# Mutating a minibinder against the molybdopterin synthase catalytic subunit

The starting design is a 66-residue minibinder that lays its sixth strand alongside a strand of the molybdopterin synthase catalytic subunit from Sulfurihydrogenibium. All structures and effects here come from computational prediction, not measurement.

Target sequence: MIPQVYIGENWFSLDEVFNSYKNPLCGGVDIFIGVARSAPEDGDVEELHYEAYVSMAEKVINEIIQEAKEKFNIHHCVVHHRTGVVPVGVPSFLVVVWAGHRQEAFTGCRYVVDNVKARAPIWKKEVFKSGKSQWKES

Starting binder: MLFVVKVVQDGDYVTVYFSDGRKVVLRYDEELDEYVQLPDLPEDIAVEVEAEGSEIGVHYSLYRNR

Modelled complex:
């Protein structure tokens, strides 16, 4: 059973997500995947450590999903975010949107991604090959 | 179904690997300030890539439903 909103150390495959939320009436499905990377300006980042205020992040993300449903007429939205250790090259953030049409799915997905990044209490710390670390936030 | 399984950044290039073995390559274009998909795939999988801070985001749509 794949949760619609999930914030934790697990990572579900996209195949599992799609099999749980198939809707043959939807003409558009849009997908965003965020993958950890070593930012050029930060140096040799080896991994990210994500922390979250999970109960509040879930509340905020559910609000964002409802906003997207009203604004863009989407049918379903899955939002998953990994916490804990995420090596460079590994995915950490997933948004999938199903809608009647492609444009609705696209704009809905963009809205959810942008608003989760701006509003959800999820933080990341860069960990460098040297062993040093640095929080990336406000 | 066509799923992203791996994303690799090497300099100005980003390669997106899919579950069926296909890949899409994008190169950062300084004039446009965006990643531009290179036209070397026989099938059109439109992918947008964004790099912001310590995250590289891949955005794509599935065009066909059953």
């Amino acid at each position: 059973m794949i949760p619609q909103v999930y914030i934790g150390e697990n990572w579900f495959s996209l195949d599992e997500v799609f099999n749980s939320y198939k809707n043959p009436l939807c003409g558009g499905v849009d997908i965003f995947i965020g993958v950890a990377r070593s930012a050029p300006e930060d140096g040799d980042v080896e991994e990210l450590h994500y922390e979250a205020y999970v109960s509040m992040a879930e509340k905020v993300i559910n609000e964002i999903i409802q906003e997207a449903k009203e604004k863009f007429n989407i049918h379903h939205c899955v939002v998953h975010h990994r916490t804990g250790v995420v090596p460079v090259g590994v995915p950490s953030f997933l948004v999938v949107v199903w809608a009647g049409h492609r444009q609705e799915a696209f704009t809905g997905c963009r809205y959810v991604v942008d608003n989760v990044k701006a509003r959800a209490p999820i933080w990341k710390k860069e960990v460098f090959k040297s062993g040093k670390s640095q929080w990336k936030e406000s | 179904m066509l799923f992203v399984v791996k994303v690799v950044q090497d300099g100005d290039y980003v390669t997106v690997y899919f579950s069926d073995g296909r890949k899409v390559v994008l190169r950062y274009d300084e004039e446009l300030d965006e990643y531009v998909q290179l036209p070397d795939l026989p099938e059109d999988i439109a992918v947008e890539v964004e790099a912001e801070g310590s995250e590289i985001g891949v955005h794509y749509s599935l065009y066909r439903n059953r």

Binder S54, I56, V58, Y60 and L62 form a ladder of backbone hydrogen bonds with target R37, V35, I33, I31 and V29, respectively. Binder F3 rests against a target helix at L14, D15 and F18, while binder H59 lies among target D30, F32 and F106. Binder E50 and E55 form salt bridges with target K117.

## The paired strand and its flanks

The loop mutations M1→L and S61→A are together predicted to be neutral. Leucine meets target F18 as methionine does, while alanine gives up the hydrogen bond to target D30, which suggests that this bond is dispensable. The starting design stays.

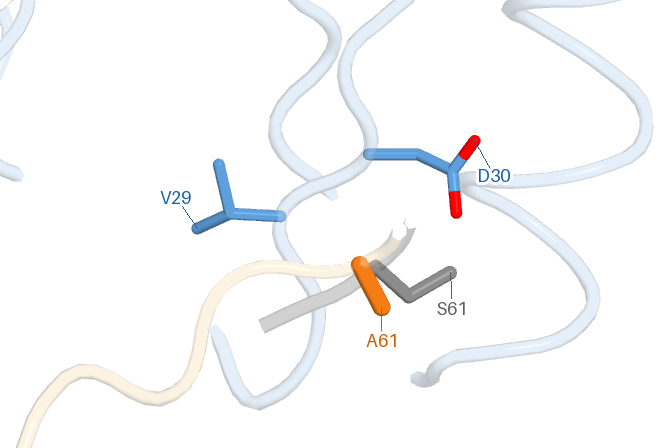
S61→A beside target V29 and D30, with the old side chain gray, the new one orange and target residues blue. The close-ups each come from a single predicted structure, whose polar contacts are dashed; only those that persist from model to model count as bonds in the text.

With Q9→E in strand 1, E48→Q in strand 5 and I56→L in strand 6, predicted affinity increases. Binder position 9 goes from grazing target R37 to forming a salt bridge with it, a plausible but unisolated source of the gain. Binder L56 keeps the backbone bond to target V35 while losing the packing there, and binder Q48 eases away from target F106. This becomes the best design so far.

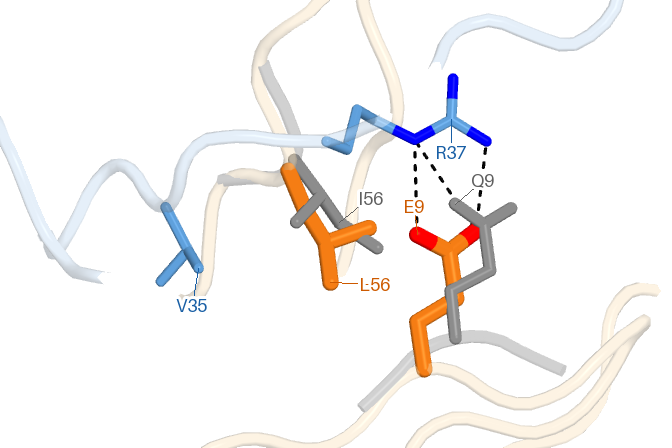
I56→L and Q9→E with target V35 and R37.

A mutant carrying F3→W, Y60→E and N65→T is predicted to bind more weakly and is set aside. Tryptophan stays against target L14 and F18 and hydrogen-bonds to target D15, and binder position 65 still has no lasting contact. Glutamate keeps the strand pairing but puts a charge beside nonpolar target I31, a possible cost. Binder L62 also loses touch with that isoleucine.

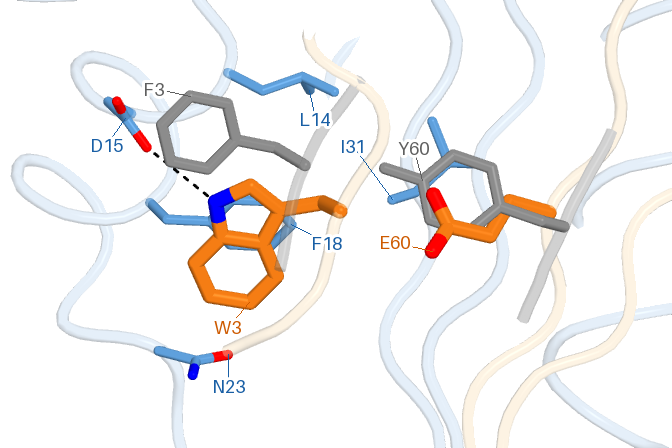
F3→W and Y60→E with target L14, D15, F18 and I31.

In strand 6, G57→F plus V58→L is predicted to be deleterious. The ring covers target F32 and G34, which glycine only brushes, and leucine preserves the backbone bond to target I33. However, binder V7 and E55 lose their packing against target V35 and G34, respectively, so the added bulk may disturb neighbouring contacts. Neither mutation is kept.

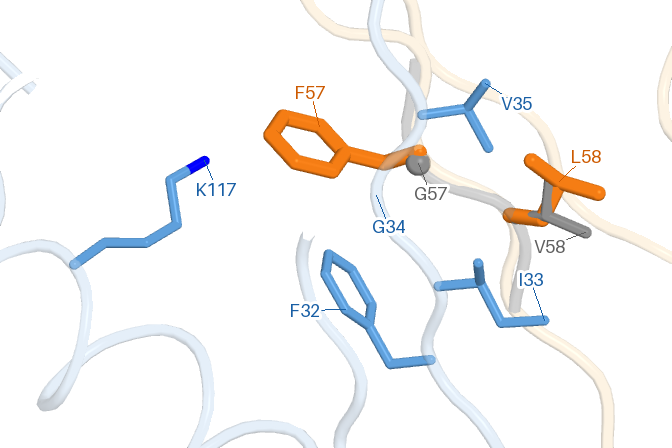
G57→F and V58→L along target F32, I33 and G34.

Predicted affinity falls sharply with E50→Y and V58→W. Before mutation, binder E50 in strand 5 pairs with target R110, and binder V58 bonds to the backbone of target I33. The mutant cannot be placed reliably on the target, so no new contacts explain the loss, and it is dropped.

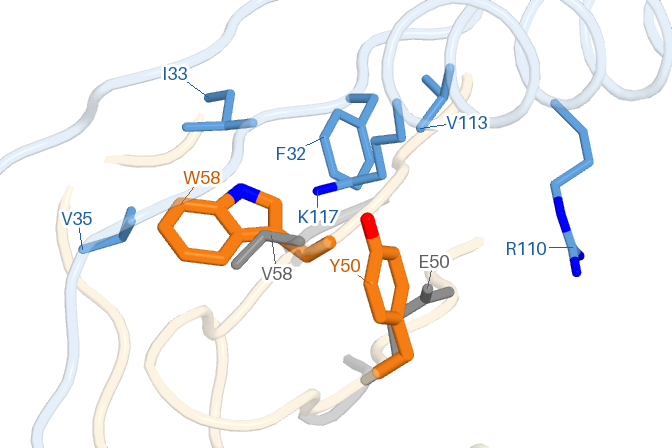
V58→W and E50→Y with target I33, V35, R110 and K117.

## The charged patch and the strand's centre

Combining Q48→L with H59→E is predicted to be strongly deleterious. In strand 6, histidine's hydrogen bond to target D30 and its contacts with target F32 and F106 disappear. Glutamate reaches target R110 for a salt bridge but sits near the like charge of target D30, while leucine only skims the arginine. The pair is discarded, with each mutation's share unresolved.

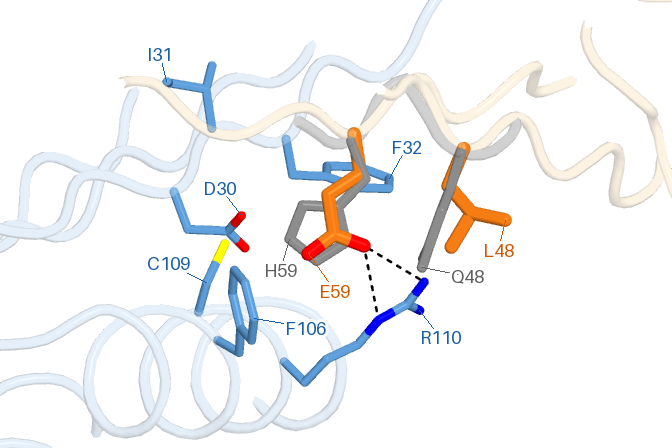
H59→E and Q48→L among target D30, F32, F106 and R110.

For E52→W in strand 5 and E55→D in strand 6, the prediction is weaker binding. Tryptophan trades a salt bridge to target K117 for packing against it. Aspartate pairs with target K117 and K124 and hydrogen-bonds to target Y50, but leaves target G34. The new polar contacts apparently do not repay the losses, and both glutamates stay.

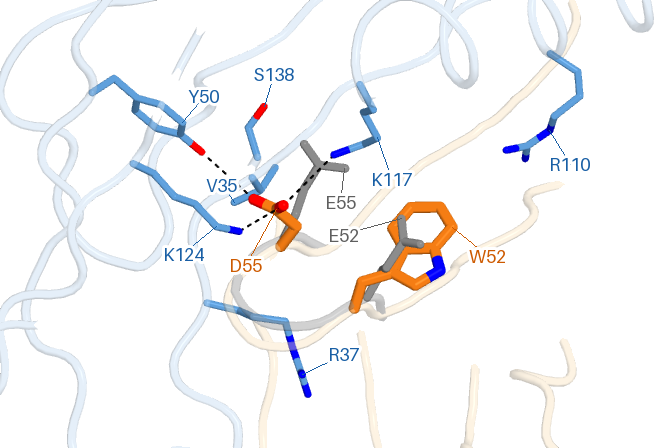
E55→D and E52→W near target Y50, K117 and K124.

The mutant with F3→L, V58→T and H59→Y is predicted to bind far more weakly and is not kept. The original residues engage the target at F18, I33 and D30, among others, so separate parts of the interface change at once. The mutant's placement is too uncertain to show which matters most.

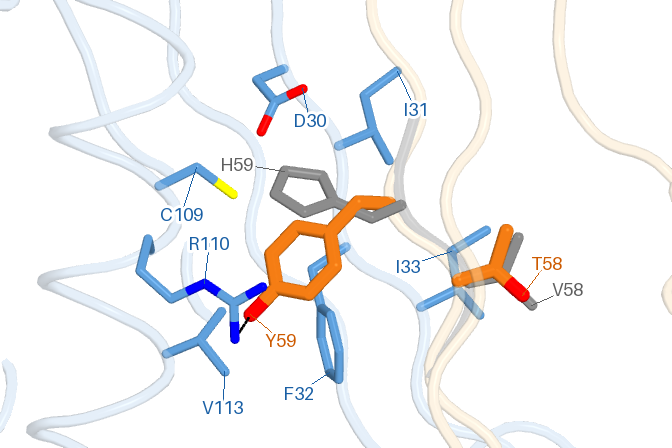
H59→Y and V58→T with target D30, F32, I33 and R110.

F3→D together with V58→W also lowers predicted affinity greatly, again without a dependable binding geometry. Aspartate would be a poor substitute for a ring lying on target L14 and F18, and tryptophan might crowd the strand pairing, but both ideas rest on chemistry alone. The best design so far is unchanged.

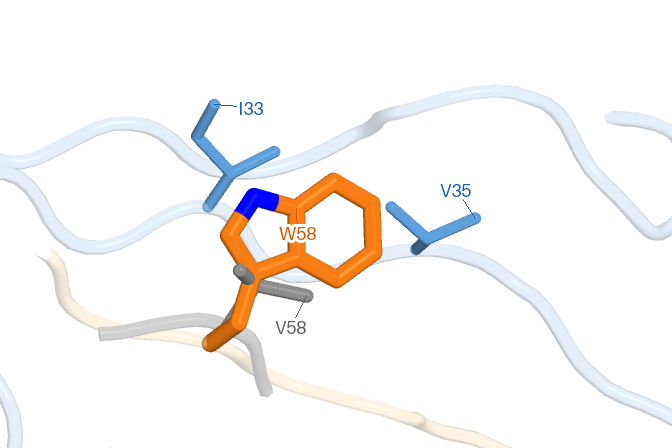
V58→W beside target I33 and V35.

## The C-terminal loop and adjoining strand

With the loop mutations L62→P and Y63→I, the binder is predicted to bind more tightly. Proline has no amide hydrogen and loses the backbone bond to target V29, yet nestles against target V29 and I31. Isoleucine lies on target G28 and V29, whereas tyrosine reaches target R102. Binder S61 switches its hydrogen bond from target D30 to the backbone of target V29, and binder R64 releases target G27. Closer nonpolar packing may outweigh the lost bonds, and both mutations carry forward.

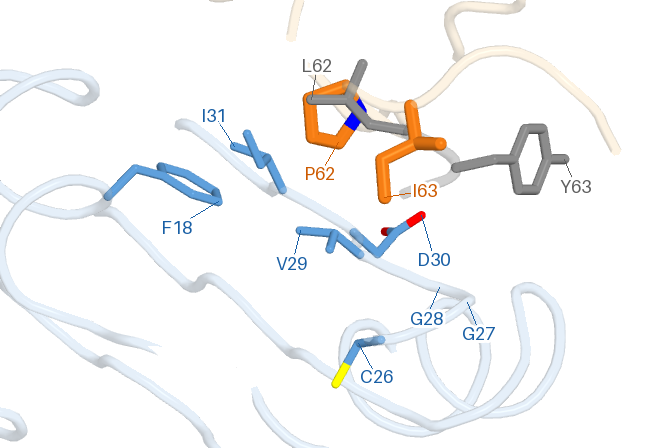
L62→P and Y63→I with target G28, V29 and I31.

On this background, E55→A and V58→L cause a large decrease in predicted affinity. Alanine cannot form the salt bridge to target K117, and binder E52 loses its bridge too. Leucine holds the backbone bond to target I33, but binder V7 leaves target V35, as in the earlier V58→L mutant. Either disruption could contribute, and the pair is dropped.

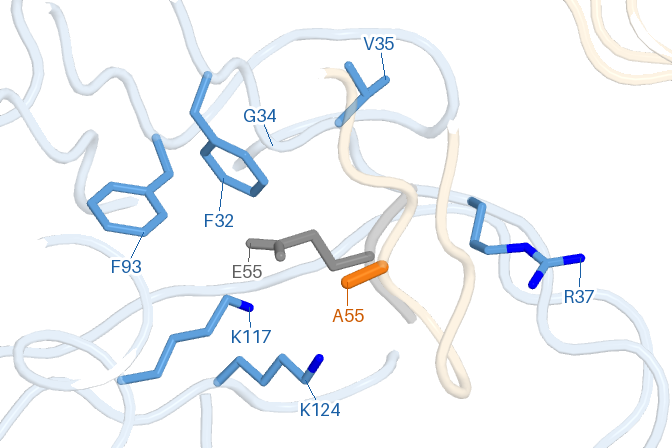
E55→A near target G34, K117 and K124.

G57→Y paired with P62→W is predicted to be highly deleterious and is set aside. Tyrosine covers target F32 and G34 and hydrogen-bonds to target K117, while binder E55 leaves target G34, as it does with phenylalanine at binder position 57. Tryptophan restores the backbone bond to target V29 but lacks proline's packing. Added hydrogen bonds seem not to compensate for the altered fit.

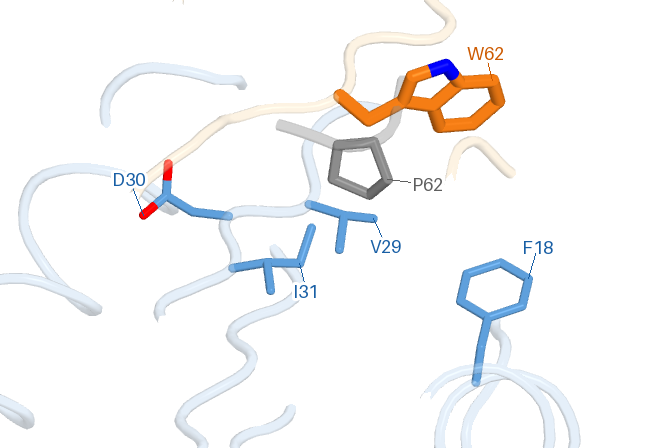
P62→W with target F18, V29 and I31.

Much weaker binding is predicted for H59→Y with Y60→V. The new tyrosine lies against target F32, C109, R110 and V113, without histidine's hydrogen bonds to target D30 and R110. Valine retains the backbone bond to target I31 but no longer packs there, and binder P62 slips off target V29. Lost side-chain support may explain the result, and neither mutation is retained.

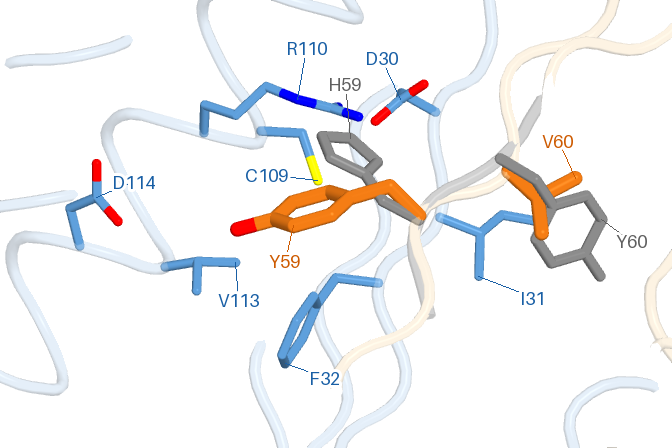
H59→Y and Y60→V among target D30, I31, F32 and R110.

## The outer loops and strand side chains

Introducing F3→R and L56→Y reduces predicted affinity steeply. Arginine gains a salt bridge to target D15 but abandons target F18. Tyrosine reproduces leucine's contacts with target V35 and R37, which makes the lost aromatic contact the likelier cause, though it is not tested alone. The mutant is discarded.

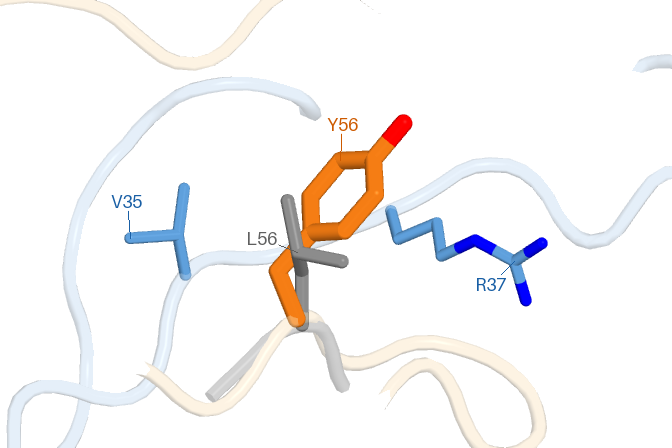
L56→Y beside target V35 and R37.

L41→N with H59→E is predicted to be beneficial, and the mutant becomes the best design so far. Binder position 41, in a loop, has no stable target contact before or after. Glutamate touches target D30 and F106, loses histidine's hydrogen bonds and brings like charges together, so the contacts do not explain the gain. H59→E also appears in a strongly deleterious mutant above, suggesting that the partner mutation or background matters.

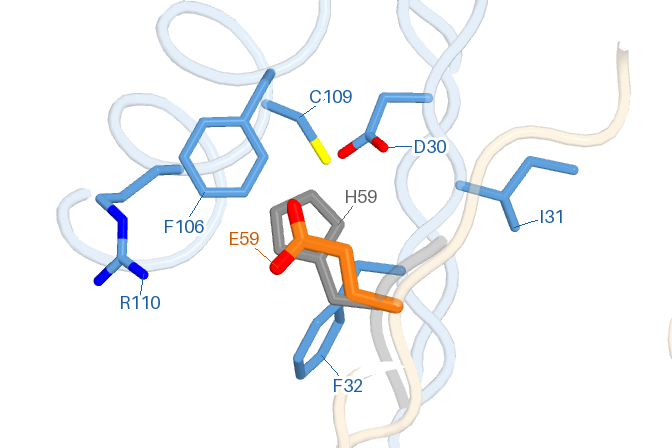
H59→E with target D30, F106 and R110.

S54→D and E59→Y leave predicted affinity about the same and are not adopted. In the loop before strand 6, aspartate keeps the backbone bond to target R37, loses the hydrogen bond to target K124 and approaches acidic target D42 and E126. Tyrosine removes the like-charge pairing with target D30 and settles against target F32, C109, R110 and V113. The effects may cancel, or both may be small.

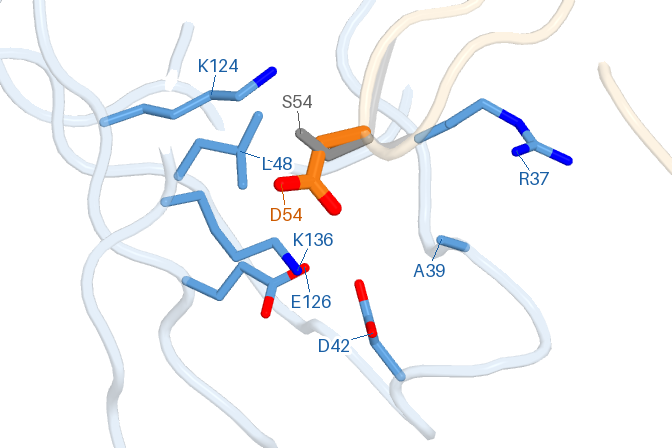
S54→D among target R37, D42, K124 and E126.

## The whole interface

The best design overall carries Q9→E, L41→N, E48→Q, I56→L, H59→E, L62→P and Y63→I. It is predicted to bind far more tightly than the start, with a confidently modelled interface.

Final binder: MLFVVKVVEDGDYVTVYFSDGRKVVLRYDEELDEYVQLPDNPEDIAVQVEAEGSELGVEYSPIRNR

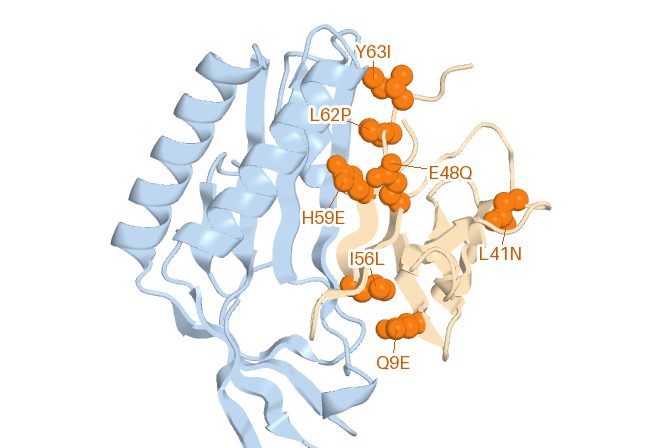
The final complex, with the target pale blue, the binder pale orange and side chains that differ from the start as orange spheres.

The predictions favor a binder whose positions 54, 56, 58 and 60 pair with the target backbone from R37 to I31. Because every mutant combines changes, side-chain preferences remain inferences. Glutamates at binder positions 9, 52 and 55 suit basic target R37 and K117. Binder F3 supplies a ring for target L14 and F18, while binder Y60, P62 and I63 cover nonpolar target I31 and V29. Binder position 59 depends on context, with histidine, glutamate and tyrosine each tolerated in some setting.

The predictions also favor keeping the strand's centre compact, with binder G57 and V58. They argue against adding bulk there, replacing binder F3 or Y60, or removing the salt bridges to target K117.